# Nanobody variants against a Campylobacter RelE/ParE toxin

The target is a type II toxin-antitoxin system RelE/ParE family toxin from Campylobacter.

Target sequence: MNIILTEYFIESLGKIVDFIAKGSEARADKFADDVFAAIQSATFMPKKHRKNEFLGDENARDIIFKGYVITFCIKENELEVLEIFKENLPSFY

Starting nanobody, numbered sequentially along the chain: QLQLVESGGGLVQAGGSMRLSCAASRNVWLYRLGWHRQAPGKQRELVAKIVVTWTDYADSVKGRFTISRDNTKNTVYLQMNSLKVEDTAVYYCAAKLLGSSETYWGQGTQVTVSS

Here is the predicted structure of the unmutated complex.
Amino acid sequence: MNIILTEYFIESLGKIVDFIAKGSEARADKFADDVFAAIQSATFMPKKHRKNEFLGDENARDIIFKGYVITFCIKENELEVLEIFKENLPSFY
Amino acid sequence: QLQLVESGGGLVQAGGSMRLSCAASRNVWLYRLGWHRQAPGKQRELVAKIVVTWTDYADSVKGRFTISRDNTKNTVYLQMNSLKVEDTAVYYCAAKLLGSSETYWGQGTQVTVSS
Repeated sequence: MNIILTEYFIESLGKIVDFIAKGSEARADKFADDVFAAIQSATFMPKKHRKNEFLGDENARDIIFKGYVITFCIKENELEVLEIFKENLPSFY
Repeated sequence: QLQLVESGGGLVQAGGSMRLSCAASRNVWLYRLGWHRQAPGKQRELVAKIVVTWTDYADSVKGRFTISRDNTKNTVYLQMNSLKVEDTAVYYCAAKLLGSSETYWGQGTQVTVSS
């Protein structure tokens, strides 16, 4: 199964990795490794992941990873990774 | 199975500039990409890396070297400015598959900086 990364996913991931790197370069490296490990793991049983109800596509699924949501779409022999975003946290001042 | 081929090395005078290229045999979006160098009698050292969009550099080259990539050409670049004699080394392109331990290396290209 081929992994396809959208430009939006790359931009979103890049912003997160850049932010982490300001605090710790080692943590940024590990975060990137862990995100792609989660994506690769999803290629084995992609339909067992949570359905993404926002897209209205039966083949859209979410990976939940360390408070992030990675959204992907299952196609014939492709796993297309659409975006990554931080799940909502309670508002604080 | 990923093949990396460096080019662009050669002889350059101190203070000059040089651009190295690394052609990859396939798309490299899933890889941490980097340039390393090895001077005679020294250990191979990291010079520059790019992880997704984040770049980092060895202190000795900060402000002088820039790593970049062109994913449409599957190519990684190292722009080297204000070259010094101590930058003389064999430069290697490296790609590590994100989420794994696999690292691929090119054959290396010689950069010689003369005074």

All structures and outcomes here are computed predictions, not experimental measurements.

## V51F/K96R

In the starting design, our current lead, V51 in CDR2 grazes target V17, D29 and A32, while K96 in CDR3 forms a salt bridge with target D33. V51F/K96R is likely a major setback. No reliable binding pose emerges. Since arginine preserves the charge, crowding by phenylalanine is the more plausible cause.

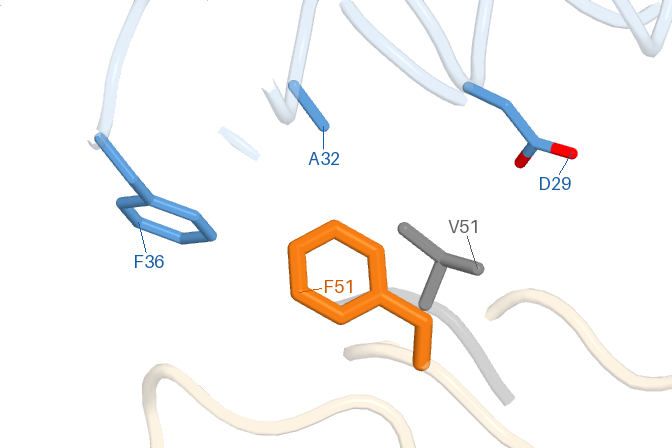
V51F near target D29, A32 and F36, with the old side chain gray, the new one orange and target residues blue. The close-ups each come from a single predicted structure, whose polar contacts are dashed; the text goes by what most predictions agree on, which may be fewer bonds.

## L30E/G99M

L30 in CDR1 rests against target L5 and F36, and G99 in CDR3 skims target D33, F36, A37 and Q40. If we introduce L30E/G99M, we see looser predicted binding. The nanobody's placement becomes uncertain. Glutamate may bury a charge among hydrophobic residues, and methionine may not fit where glycine does.

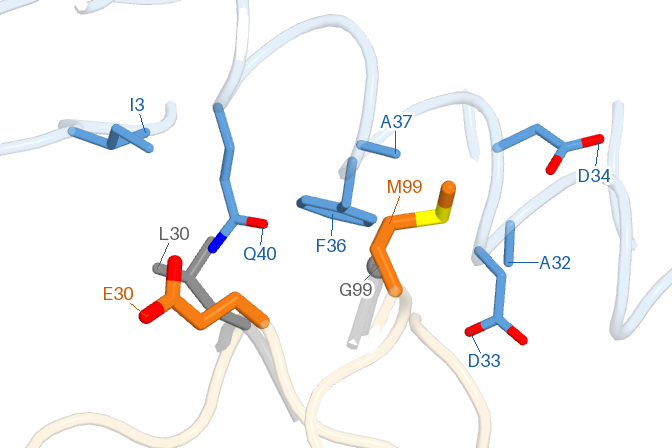
L30E/G99M overlaid on the lead's pose, near target I3, D33, F36 and Q40.

## R32S/G99E

R32 in CDR1 forms salt bridges with target D29 and D33, and binder G99 also lies near D33. For R32S/G99E, the computed affinity declines sharply. The complex is poorly defined. Removing a positive charge and adding a negative one probably both work against this acidic patch.

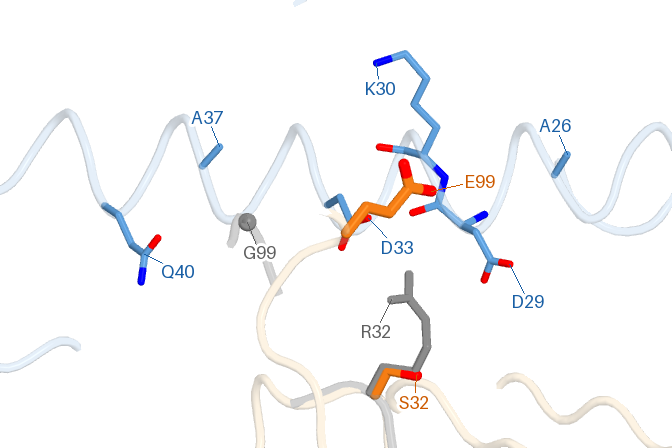
R32S/G99E overlaid on the lead's pose, near target D29, D33, A37 and Q40.

## L30V/W54P

Binder L30 contacts target L5 and F36, while W54 in CDR2 lies against target A21 and E25. In silico, the affinity of L30V/W54P declines relative to the current lead. No dependable pose results. Valine may fall short of its partners, while proline gives up a broad ring and may distort the loop.

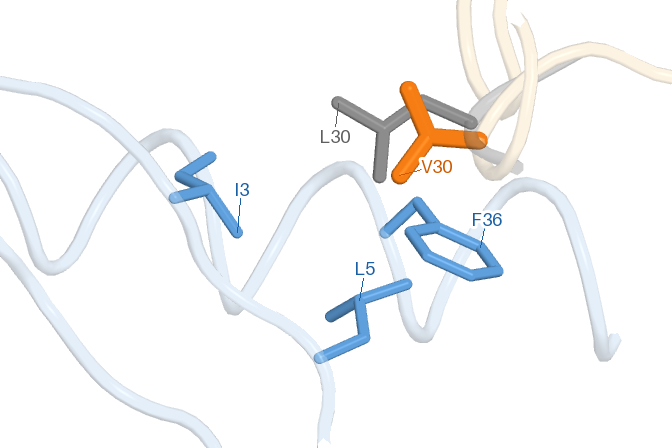
L30V overlaid on the lead's pose, near target I3, L5 and F36.

## V52T

V52 in CDR2 sits against target L13. V52T is likely a setback, and the binding mode becomes unclear. Threonine has nearly valine's shape, so the probable cost is placing a polar hydroxyl against a hydrophobic surface.

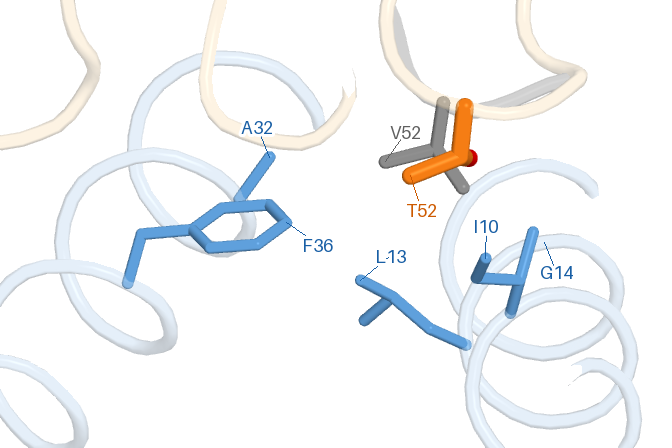
V52T near target I10, L13, G14 and F36.

## W29A/R32E

W29 in CDR1 covers target I10, and binder R32 pairs with target D29 and D33. With W29A/R32E, we expect much looser binding. No convincing complex forms. Glutamate probably repels both aspartates, and alanine may also give up hydrophobic contact.

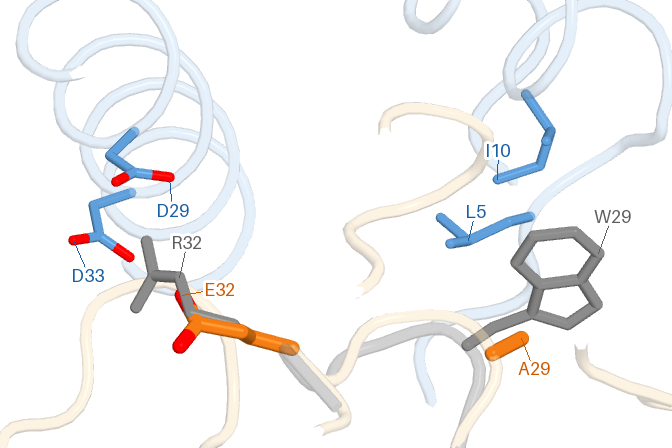
W29A/R32E overlaid on the lead's pose, near target L5, I10, D29 and D33.

## L30Y/L97Y

Binder L30 nestles against target L5 and F36, whereas L97 in CDR3 only brushes target Q40. For L30Y/L97Y, the predicted affinity declines steeply. The pose is too uncertain to give contacts. Either tyrosine could be too bulky for its site.

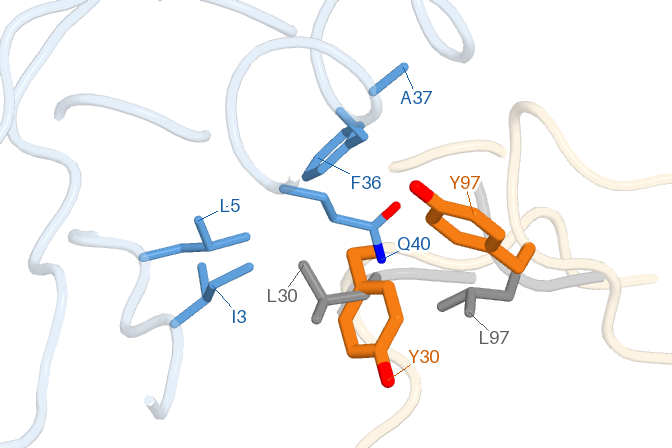
L30Y/L97Y overlaid on the lead's pose, near target I3, L5, F36 and Q40.

## K96Y/L98R

In CDR3, K96 pairs with target D33, and L98 lies across target A32, D33 and F36. In silico, K96Y/L98R binds more weakly than the current lead and has no well-defined pose. Tyrosine cannot keep the salt bridge, and arginine may suit the nonpolar part of this surface poorly.

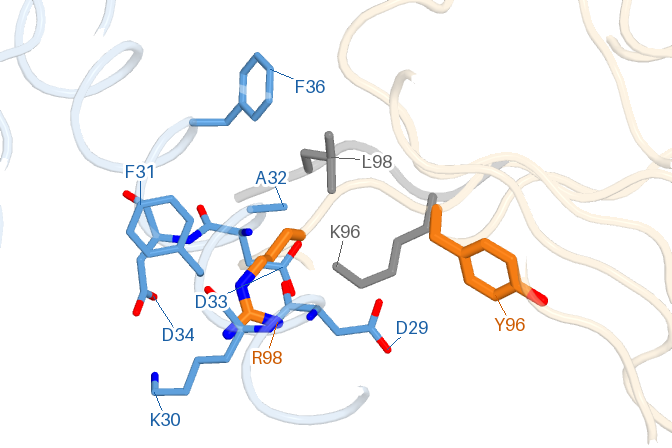
K96Y/L98R overlaid on the lead's pose, near target D29, A32, D33 and F36.

## L98I

This design changes only binder L98, which contacts target A32, D33 and F36. L98I is likely a major setback. The nanobody cannot be placed reliably. Isoleucine matches leucine in size, suggesting that branching next to the backbone fits badly here.

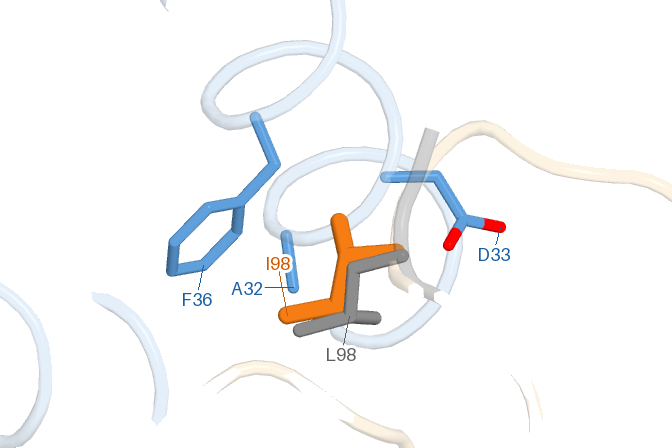
L98I overlaid on the lead's pose, near target A32, D33 and F36.

## W29V/K96R

Binder W29 touches target I10, and binder K96 pairs with target D33. If we introduce W29V/K96R, we see tighter predicted binding, and this design becomes the current lead.

V29 and R96 keep those same partners. Elsewhere, binder W54 gains contact with target V17 and A28, while binder R32 loses its bridge to target D33. A smaller residue at 29 or a longer one at 96 may let the loops settle differently, but neither is tested alone. The result also points to V51F as the likelier problem in V51F/K96R.

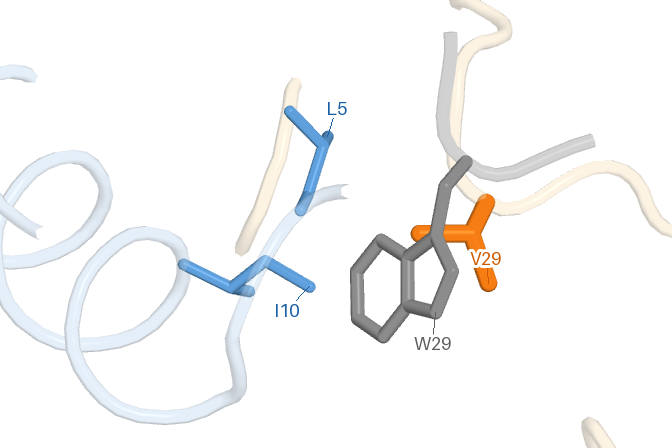
W29V near target L5 and I10.

## D56S

D56 in CDR2 sits close to target E25, another negative charge. For D56S, the predicted affinity improves greatly, and the mutation joins the current lead.

S56 hydrogen-bonds to target E25, and the backbone of binder L98 gains a hydrogen bond to target Q40. The gain probably comes from replacing charge repulsion with a small, neutral hydrogen-bond donor.

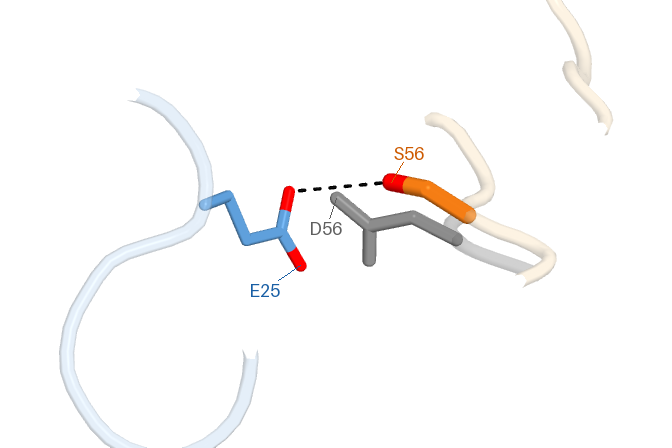
D56S beside target E25.

## W54Y/S56Y

Binder W54 now spans target V17, A21, E25, A28 and D29, and binder S56 hydrogen-bonds to E25. In silico, the affinity of W54Y/S56Y falls far below that of the current lead.

Y54 contacts target D18 and A21, while Y56 leans on target A21 and E25 without the hydrogen bond. Binder R32 loses its bridge to target D29, and binder L98 its backbone bond to target Q40. The two rings may shift CDR2 enough to disturb the wider interface.

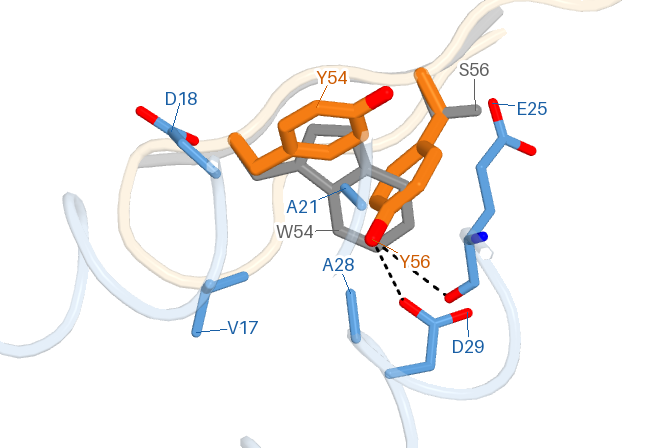
W54Y/S56Y near target V17, D18, A21, E25, A28 and D29.

## L30I/V52S

Binder L30 contacts target I3, L5 and F36, and binder V52 meets target L13. L30I/V52S is likely a severe setback. No trustworthy pose remains. Isoleucine's branching may spoil one hydrophobic contact, and small, polar serine may weaken the other.

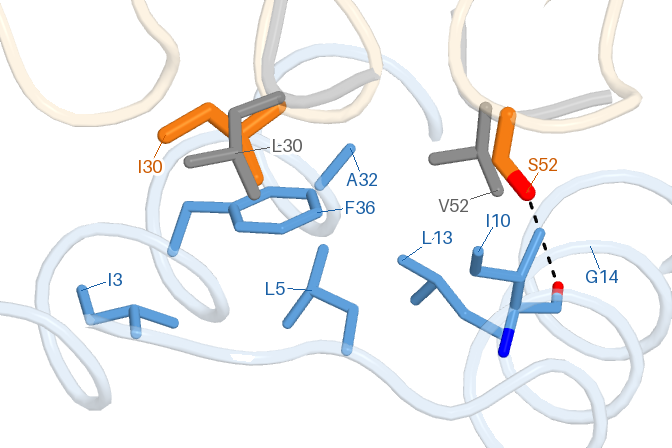
L30I/V52S near target I3, L5, L13 and F36.

## L97Y

Binder L97 makes only glancing contact with target Q40. If we introduce L97Y alone, we expect much looser binding. Y97 packs against target Q40, so the contacts do not explain the loss.

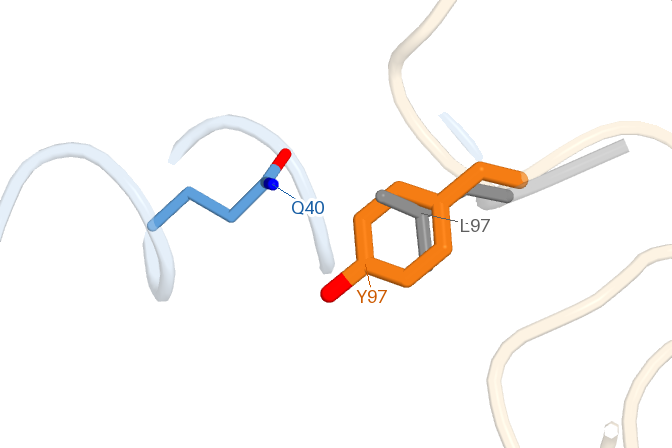
L97Y beside target Q40.

## V52Q

Binder V52 makes a hydrophobic contact with target L13. For V52Q, the modelled affinity declines sharply, leaving the pose unresolved. Together with the threonine and serine designs, this suggests that position 52 needs a nonpolar side chain.

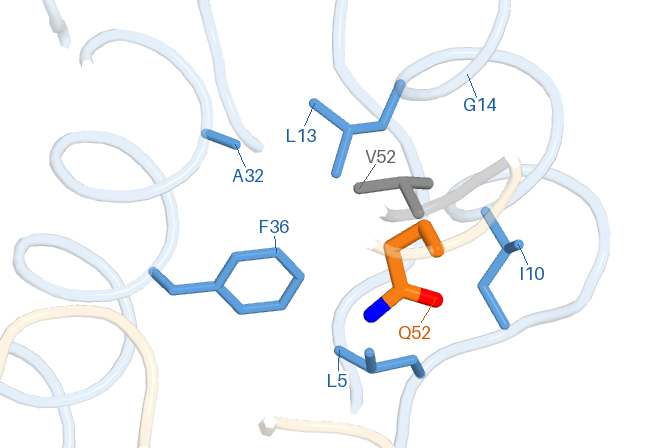
V52Q near target I10, L13, G14 and F36.

## L97H/G99Y

Binder L97 lightly touches target Q40, and the backbone of binder G99 now hydrogen-bonds to target D33. In silico, L97H/G99Y binds far more weakly than the current lead. Its placement is uncertain. Position 99 may lack room for a side chain, although it never changes alone and histidine could also contribute.

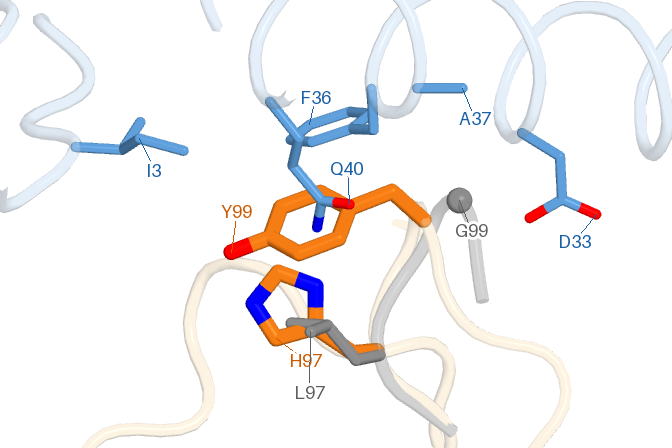
L97H/G99Y overlaid on the lead's pose, near target D33, F36, A37 and Q40.

## L98Y/S100T

Binder L98 contacts target F36 and hydrogen-bonds through its backbone to target Q40. S100, also in CDR3, has no consistent target partner. L98Y/S100T is likely an improvement, and both mutations are carried forward.

Y98 lies against target A32 and F36, while T100 still makes no lasting contact. Binder V52 gains contact with target G14, and binder W54 loses contact with target D29. The flat ring may suit this surface, though an indirect effect of T100 remains possible.

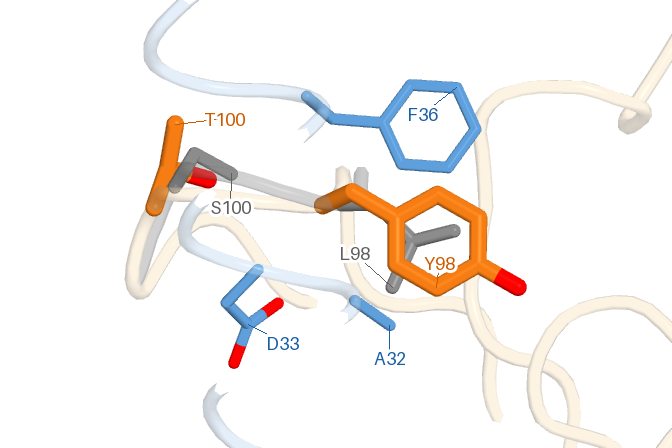
L98Y/S100T near target A32, D33 and F36.

## W29V/D56S/K96R/L98Y/S100T

The best design overall carries these five mutations and is predicted to bind far more tightly than the starting nanobody.

Its sequence: QLQLVESGGGLVQAGGSMRLSCAASRNVVLYRLGWHRQAPGKQRELVAKIVVTWTSYADSVKGRFTISRDNTKNTVYLQMNSLKVEDTAVYYCAARLYGTSETYWGQGTQVTVSS

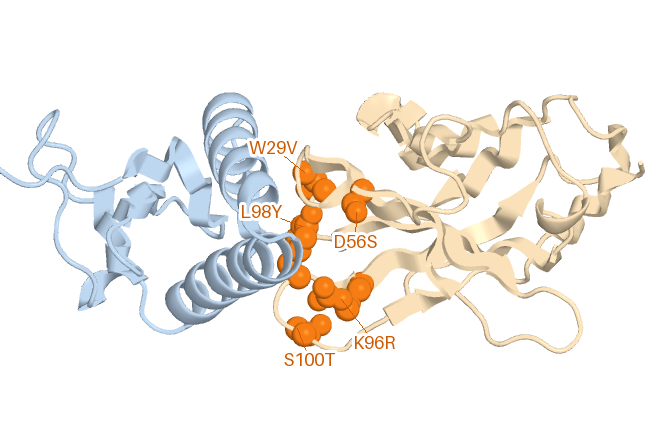
The whole complex, with the target pale blue, the binder pale orange and the side chains of W29V/D56S/K96R/L98Y/S100T as orange spheres.

## What this target wants from a binder

The predictions favor positive or neutral partners for the target's acidic residues. Binder R32 and K49 pair with target D29, binder R96 pairs with target D33, and the small binder S56 hydrogen-bonds to target E25. Negative charges facing these residues are best avoided.

They also favor closely fitted packing. In the best design, CDR1 places V29 on target L5, and L30 on target I3, L5 and F36. CDR2 sets nonpolar V52 against target L13 and G14, T53 against target G14, and the broad W54 ring across target V17, A21, E25 and A28. CDR3 lays aromatic Y98 on target A32 and F36, while the G99 backbone hydrogen-bonds to target D33.

Single mutations argue against polar residues at binder position 52, isoleucine at 98 and tyrosine at 97. Keeping binder L30, R32, V51, W54 and G99 is also favored, though that advice rests on paired mutations.